# Reading the interface of a minibinder against a Thermotogae hydrogenase regulator

The target, the iron-only hydrogenase system regulator from Thermotogae (possibly one domain of it): MENFYSINIVVGKRSESYDKVNEILHNFSKYIKLRVGYPIEEEDSAVIFILFKGNNDILGSFTGKLGQIKYVKVKSMLIKKEG

The starting binder, 78 residues long: DEIEIEVDPDLSPEIREVLRKYARKFGREIVEALKKILAAEDDEDEKEKLMAEFQQIMNKFAQMLAEILEEAEKEESQ

Computed backbone of the complex, before any changes:
């Protein structure tokens, strides 16, 4: 069963970890409907927002791989539609 | 403050534009909220307050995305 998820990725040392984050995002690109990067260059930080469509196993793989990256924090949320 | 936006190219042009619009609309609030959290550094009470404000912004964004996702799901099932 496929669902939509919102995923917040906080990258705390962007210069050191962003390439690894980017690689994982590329590898899961078919599940990503929207990717928005919010860089905060003066803090060497960024927030990446992901609109993700997939099943729970794919979501777990994605967030698990991101969570292994140093200085990276990931939080996902199931998106429930209104209406 | 350059927001980077990439949208699934398989979505319709109309849905892609709507997603871009909402990403920009909420983006400044998200960046400002995160900047406040980073500025608080060692003040855990202030960080907790700012994290609650950030979650409120994310809740609003998630609700708007629910409308967009319904439209995107309709387009993908065609």

The site is a face of the target's sheet and the loops beside it. A binder strand pairs with the target from Lys33 to Gly37, the binder's first helix lies against Tyr38 and Ile40, and its second crosses Phe49, Leu51 and Phe4.

Every structure and binding effect here is a computed prediction, not a measurement. Each step puts substitutions into the incumbent, the best binder so far.

## The paired strand and the second helix

Following isoleucine 3 to asparagine, valine 7 to methionine and glutamate 73 to isoleucine, the binder is predicted to bind far less tightly. Asn3 only grazes target Tyr38, where isoleucine packed, while Met7 gains packing on target Leu34. Ile73 still meets target Phe4 but cannot keep the salt bridge to Lys53. Either loss could outweigh the gain.

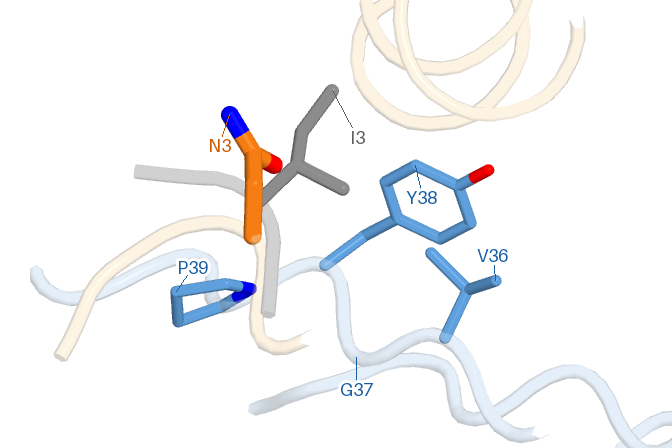
Isoleucine 3 to asparagine near target Gly37, Tyr38 and Pro39, with the old side chain gray, the new one orange and target residues blue. Throughout, dashed lines are the polar contacts of just the one model drawn; a bond that most other predictions lack is treated as absent in the text.

When glutamate 4 to threonine, glutamate 6 to aspartate and methionine 58 to isoleucine are introduced, the modelled complex is about as tight as before. Thr4 adds a hydrogen bond to the backbone of target Gly37. Asp6 keeps its backbone pairing with target Arg35 but stops packing on it, and Ile58 gives up packing on target Asn8 and Phe49. Gains and losses may cancel.

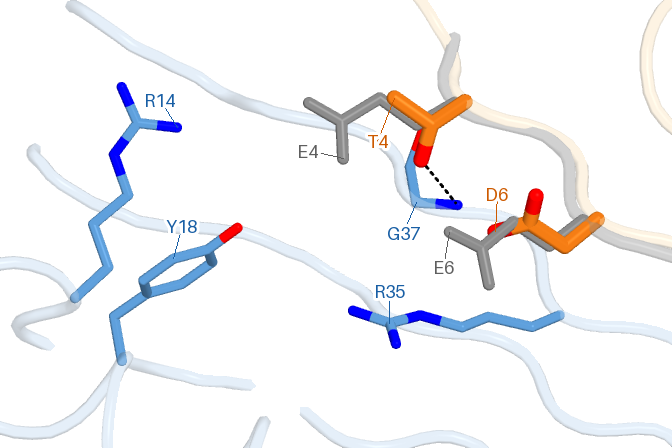
Glutamate 4 to threonine and glutamate 6 to aspartate, with target Tyr18, Arg35 and Gly37.

For glutamate 6 to threonine, leucine 65 to alanine and glutamate 70 to glutamine, predicted binding moves in neither direction. Thr6 preserves the contacts with target Arg35. Little Ala65 no longer reaches target Phe49, while Gln70 adds Phe4 to its contact with Lys81, perhaps compensating.

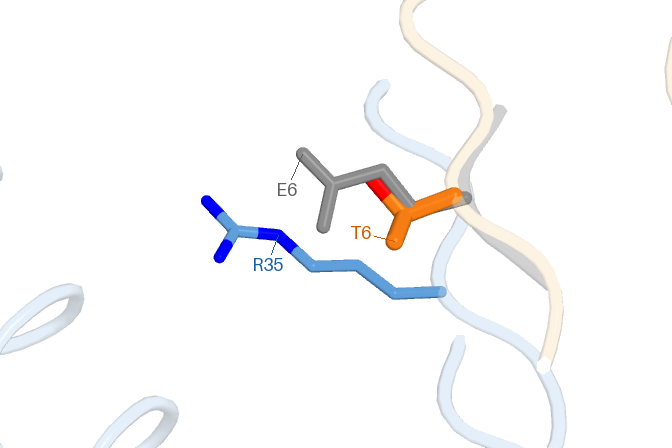
Glutamate 6 to threonine beside target Arg35.

The variant with glutamate 6 to serine, phenylalanine 61 to methionine and glutamine 63 to lysine is predicted to engage about as strongly as the incumbent. Ser6 still pairs with target Arg35, as a backbone bond needs no particular side chain. Flexible Met61 covers target Phe49 and also Tyr38, and Lys63 loses only a glancing contact with target Glu82.

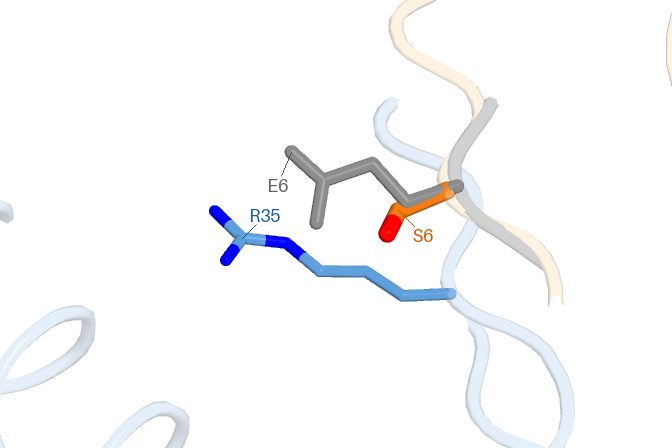
Glutamate 6 to serine beside target Arg35.

With leucine 69 to valine alone, the binder's predicted hold stays about the same. Valine still packs on target Phe4 and Leu51 and adds Lys33, so a shorter hydrophobic side chain seems sufficient.

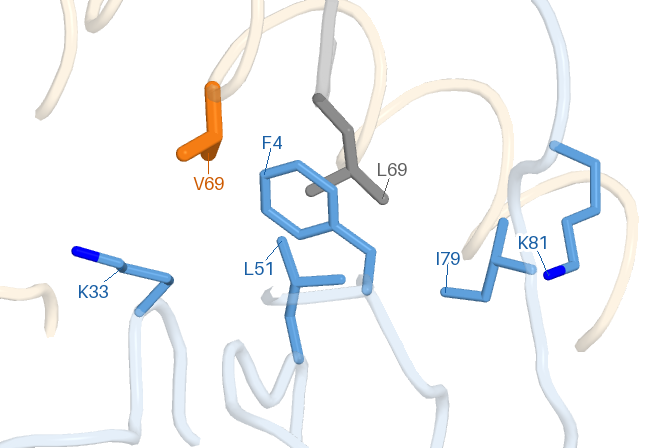
Leucine 69 to valine among target Phe4, Lys33 and Leu51.

## The helices over the sheet

Computed for leucine 11 to aspartate, alanine 23 to isoleucine and alanine 66 to glutamine: much weaker binding. No reliable pose emerges, so the new contacts are unknown. In the incumbent, Leu11 only brushes target Lys33, whereas Ala23 sits against target Val36 and Ala66 against Ile79. Enlarging either alanine could crowd the interface.

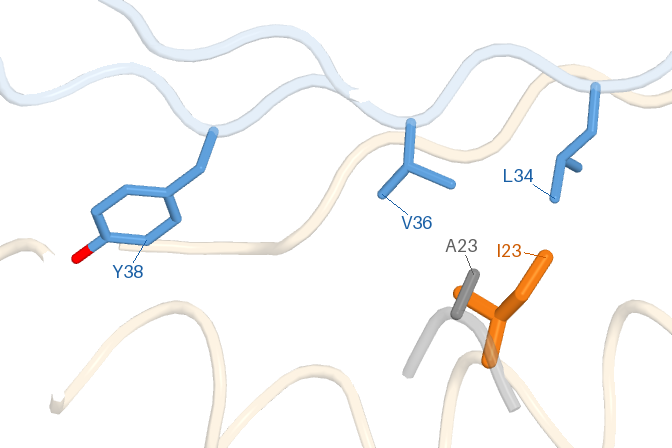
Alanine 23 to isoleucine, with target Leu34, Val36 and Tyr38.

Following leucine 11 to asparagine, isoleucine 30 to tyrosine and leucine 69 to isoleucine, the binder is expected to bind less tightly. Asn11 makes no lasting contact, and Ile69 trades target Leu51 for Lys33. Tyr30 leaves target Tyr38 to pack on Val47 and Phe49 and hydrogen-bond to Asn8. Meanwhile binder Ala23 loses target Val36 and Tyr38, and binder Leu34 loses Ile40, suggesting that the bulky ring displaces the first helix.

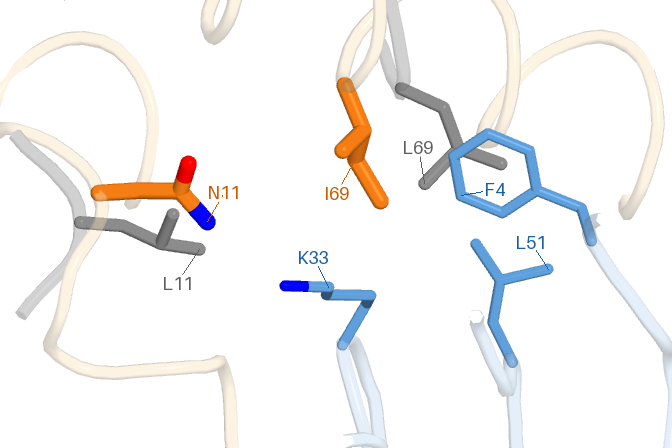
Leucine 69 to isoleucine and leucine 11 to asparagine, with target Phe4, Lys33 and Leu51 and the old binder laid onto the new pose.

When aspartate 8 to valine, alanine 23 to leucine and methionine 58 to phenylalanine are introduced, the predicted complex is far weaker. Again there is no trustworthy pose. Valine cannot make Asp8's salt bridge to target Lys33, and the other two substitutions add bulk where the binder already meets target Val36, Asn8 and Phe49. Both steps with a large residue at 23 go badly, though neither isolates it.

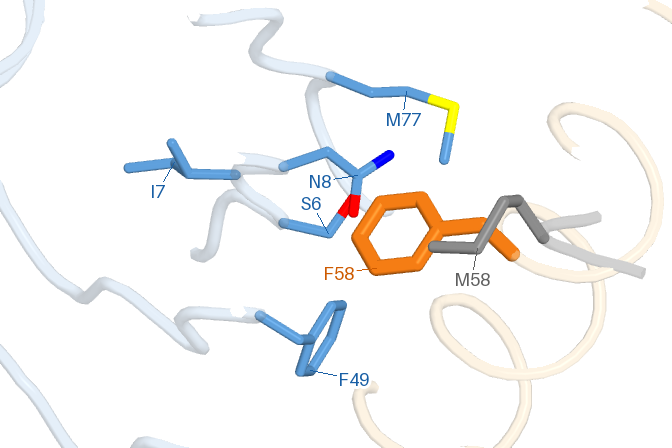
Methionine 58 to phenylalanine near target Asn8, Phe49 and Met77, with the variant laid onto the earlier design's pose.

## The strand and the target's lysines

With glutamate 4 to histidine, leucine 69 to alanine and glutamate 73 to lysine, predicted binding goes down. His4 keeps the backbone pairing with target Gly37, but Ala69 loses target Leu51. Lys73 puts a positive charge beside target Lys53, where glutamate made a salt bridge. Repulsion and thinner packing are both plausible causes.

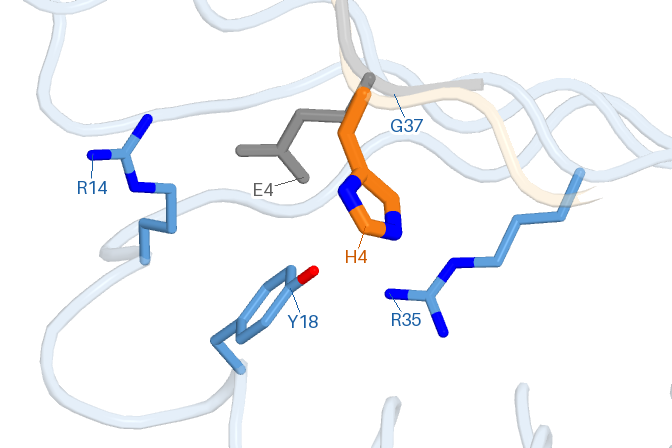
Glutamate 4 to histidine, with target Tyr18, Arg35 and Gly37.

The variant with glutamate 4 to leucine, aspartate 8 to asparagine and glutamine 63 to phenylalanine engages about as strongly as the incumbent in the model. Leu4 still pairs with target Gly37, and Phe63 picks up target Ile79. Asn8 loses the salt bridge to target Lys33 but keeps the backbone pairing and hydrogen-bonds to the backbones of Ser29 and Ile32. The charge at 8 therefore looks replaceable.

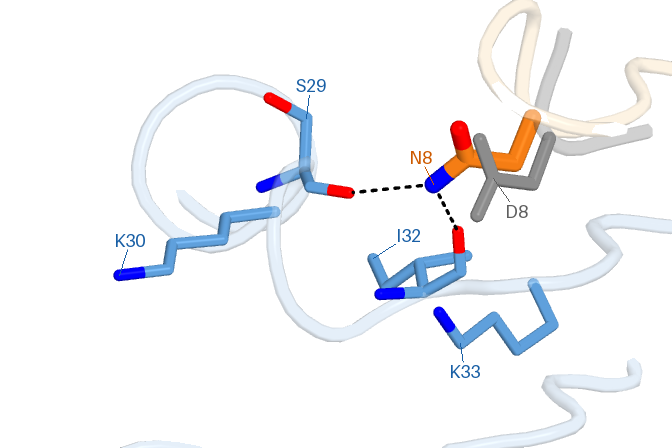
Aspartate 8 to asparagine beside target Ser29, Ile32 and Lys33.

## Around target Tyr38 and Ile40

Provided valine 31 to glutamine, lysine 35 to arginine and methionine 58 to isoleucine are present, the predicted hold tightens. This becomes the incumbent. Gln31 keeps the packing on target Tyr38, and its amide adds a hydrogen bond to the backbone of Pro39, which valine cannot offer. Binder Arg35 retains the Ile40 packing and Glu42 salt bridge, and Ile58 this time keeps target Asn8 and Phe49. The new hydrogen bond is an attractive explanation, but credit belongs to the trio.

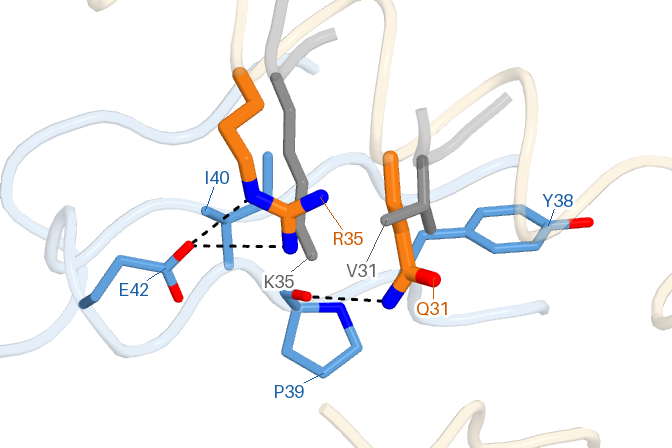
Valine 31 to glutamine and lysine 35 to arginine, with target Tyr38, Pro39, Ile40 and Glu42.

Computed for isoleucine 3 to valine, asparagine 59 to threonine and glutamate 76 to alanine: weaker binding. Val3 still packs on target Tyr38 and Thr59 on Met77, while position 76 has no stable contact before or after. The contacts do not explain the decline.

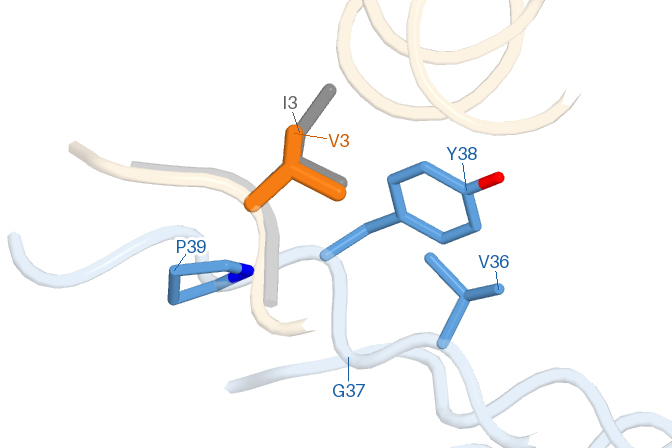
Isoleucine 3 to valine near target Val36, Gly37 and Tyr38.

## Along the second helix

Following glutamate 2 to glycine, lysine 60 to aspartate and glutamate 70 to aspartate, the binder is predicted to bind about as tightly as the incumbent. Position 2 remains at the fringe and 60 stays off the target. Glu70, which in this incumbent rests on target Lys80, gains a salt bridge to it as aspartate, without evident net benefit.

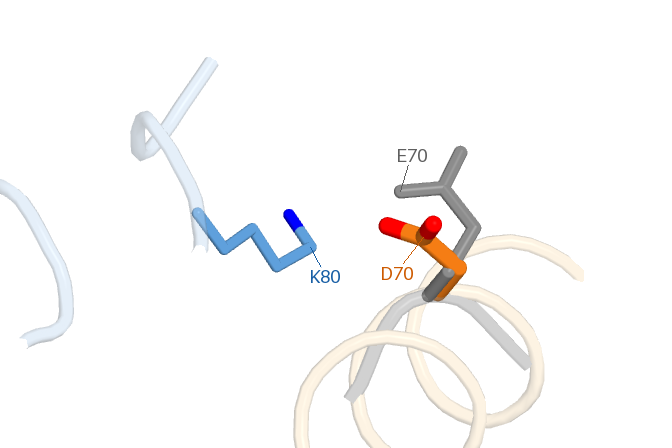
Glutamate 70 to aspartate beside target Lys80.

When glutamine 55 to arginine, alanine 66 to lysine and glutamate 73 to lysine are introduced, the modelled complex is much weaker. Arg55 loses glutamine's hydrogen bond to target Lys75. Lys66 gains packing on target Phe4 and Ile79 and hydrogen bonds to the backbones of Ile79 and Lys80. Lys73, however, forfeits the salt bridge to Lys80 and lies near target Lys53. So much added positive charge probably suits this lysine-rich surface poorly.

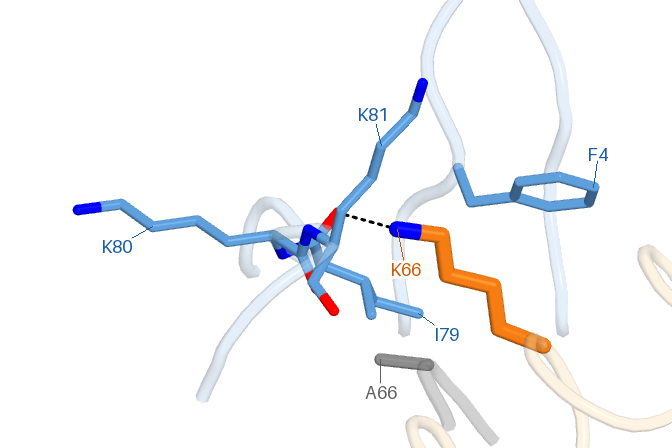
Alanine 66 to lysine among target Phe4, Ile79 and Lys80.

For leucine 65 to methionine alone, the predicted direction of binding is downward. In this incumbent, leucine touches target Leu34, Phe49 and Leu51, and methionine keeps only Leu34. Alanine was tolerated earlier, alongside other substitutions, so lost packing may not be the whole story. The longer, unbranched chain may simply fit badly.

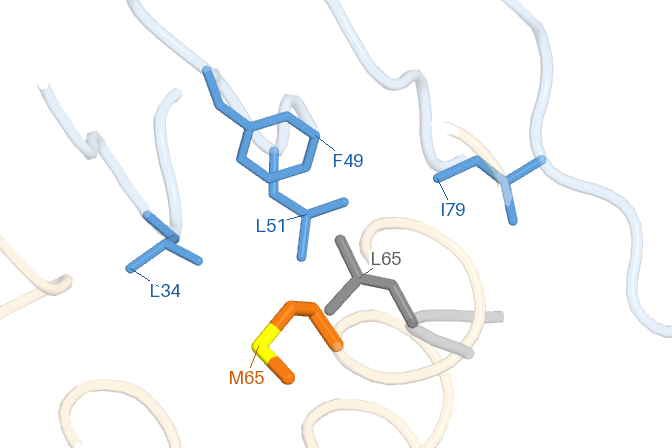
Leucine 65 to methionine among target Leu34, Phe49 and Leu51.

## The strand edge and target Val36

The variant with glutamate 2 to glycine, glutamate 4 to threonine and glutamate 6 to aspartate is predicted to engage more strongly, and takes over as incumbent. Thr4 again hydrogen-bonds to the backbone of target Gly37, while Asp6 keeps only its pairing with target Arg35. Gly2 makes just light contact, but binder Asp1 no longer sits near the like charge of target Glu41. Each substitution appeared earlier in a neutral step, so the gain seems to depend on the combination or the background.

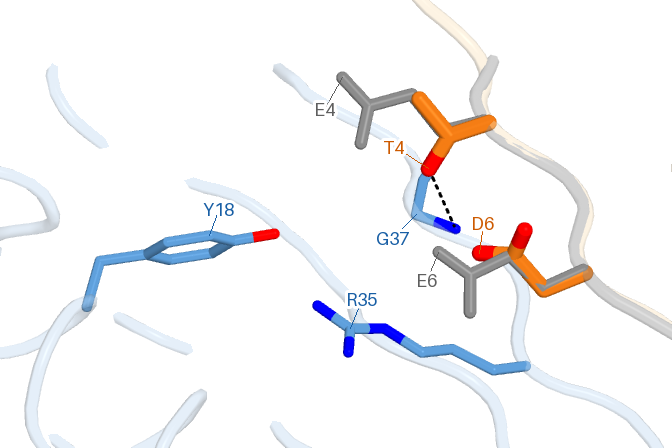
Glutamate 4 to threonine and glutamate 6 to aspartate, with target Tyr18, Arg35 and Gly37.

With alanine 23 to serine alone, the binder's predicted hold tightens, and the substitution is kept. Like alanine, Ser23 packs on target Val36 and hydrogen-bonds through its backbone to Tyr38. Serine is presumably small enough for a spot where isoleucine and leucine accompanied large losses, but the contacts do not show why it beats alanine.

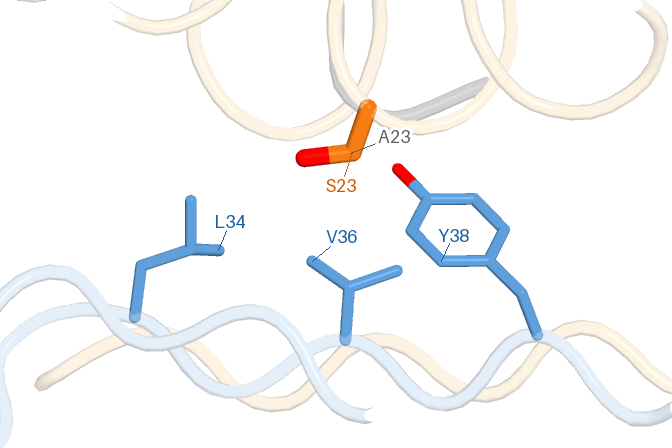
Alanine 23 to serine, with target Leu34, Val36 and Tyr38.

## The whole interface

The best design carries Gly2, Thr4, Asp6, Ser23, Gln31, Arg35 and Ile58. It has a confidently modelled interface and is predicted to bind far better than the start.

Its sequence: DGITIDVDPDLSPEIREVLRKYSRKFGREIQEALRKILAAEDDEDEKEKLMAEFQQIINKFAQMLAEILEEAEKEESQ

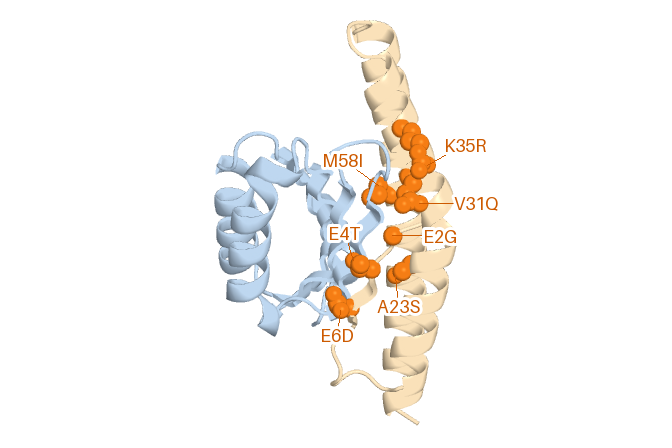
The final complex, with the target pale blue, the binder pale orange and the side chains that differ from the start as orange spheres.

The predictions favor a strand whose positions 4, 6 and 8 pair with target Gly37, Arg35 and Lys33. Side chains at 4 and 6 can vary, with threonine at 4 adding a hydrogen bond, and 8 accepts aspartate or asparagine. Isoleucine is the safest choice at 3, against target Tyr38.

On the first helix, they favor a small residue at 23, preferably serine, and aliphatic side chains at 30, 34 and 38 around target Tyr38, Val47 and Ile40. Glutamine at 31 and arginine at 35 suit the target's Pro39 backbone and Glu42.

On the second helix, they favor hydrophobic residues at 58, 61, 65 and 69 over target Phe49, Leu51 and Phe4, with acidic residues at 70 and 73 facing the target's lysines. Methionine at 65 is disfavored on its own. Bulk at 23 or 30, loss of glutamate at 73 and extra positive charge along this helix also look worth avoiding, though that evidence comes from combined substitutions.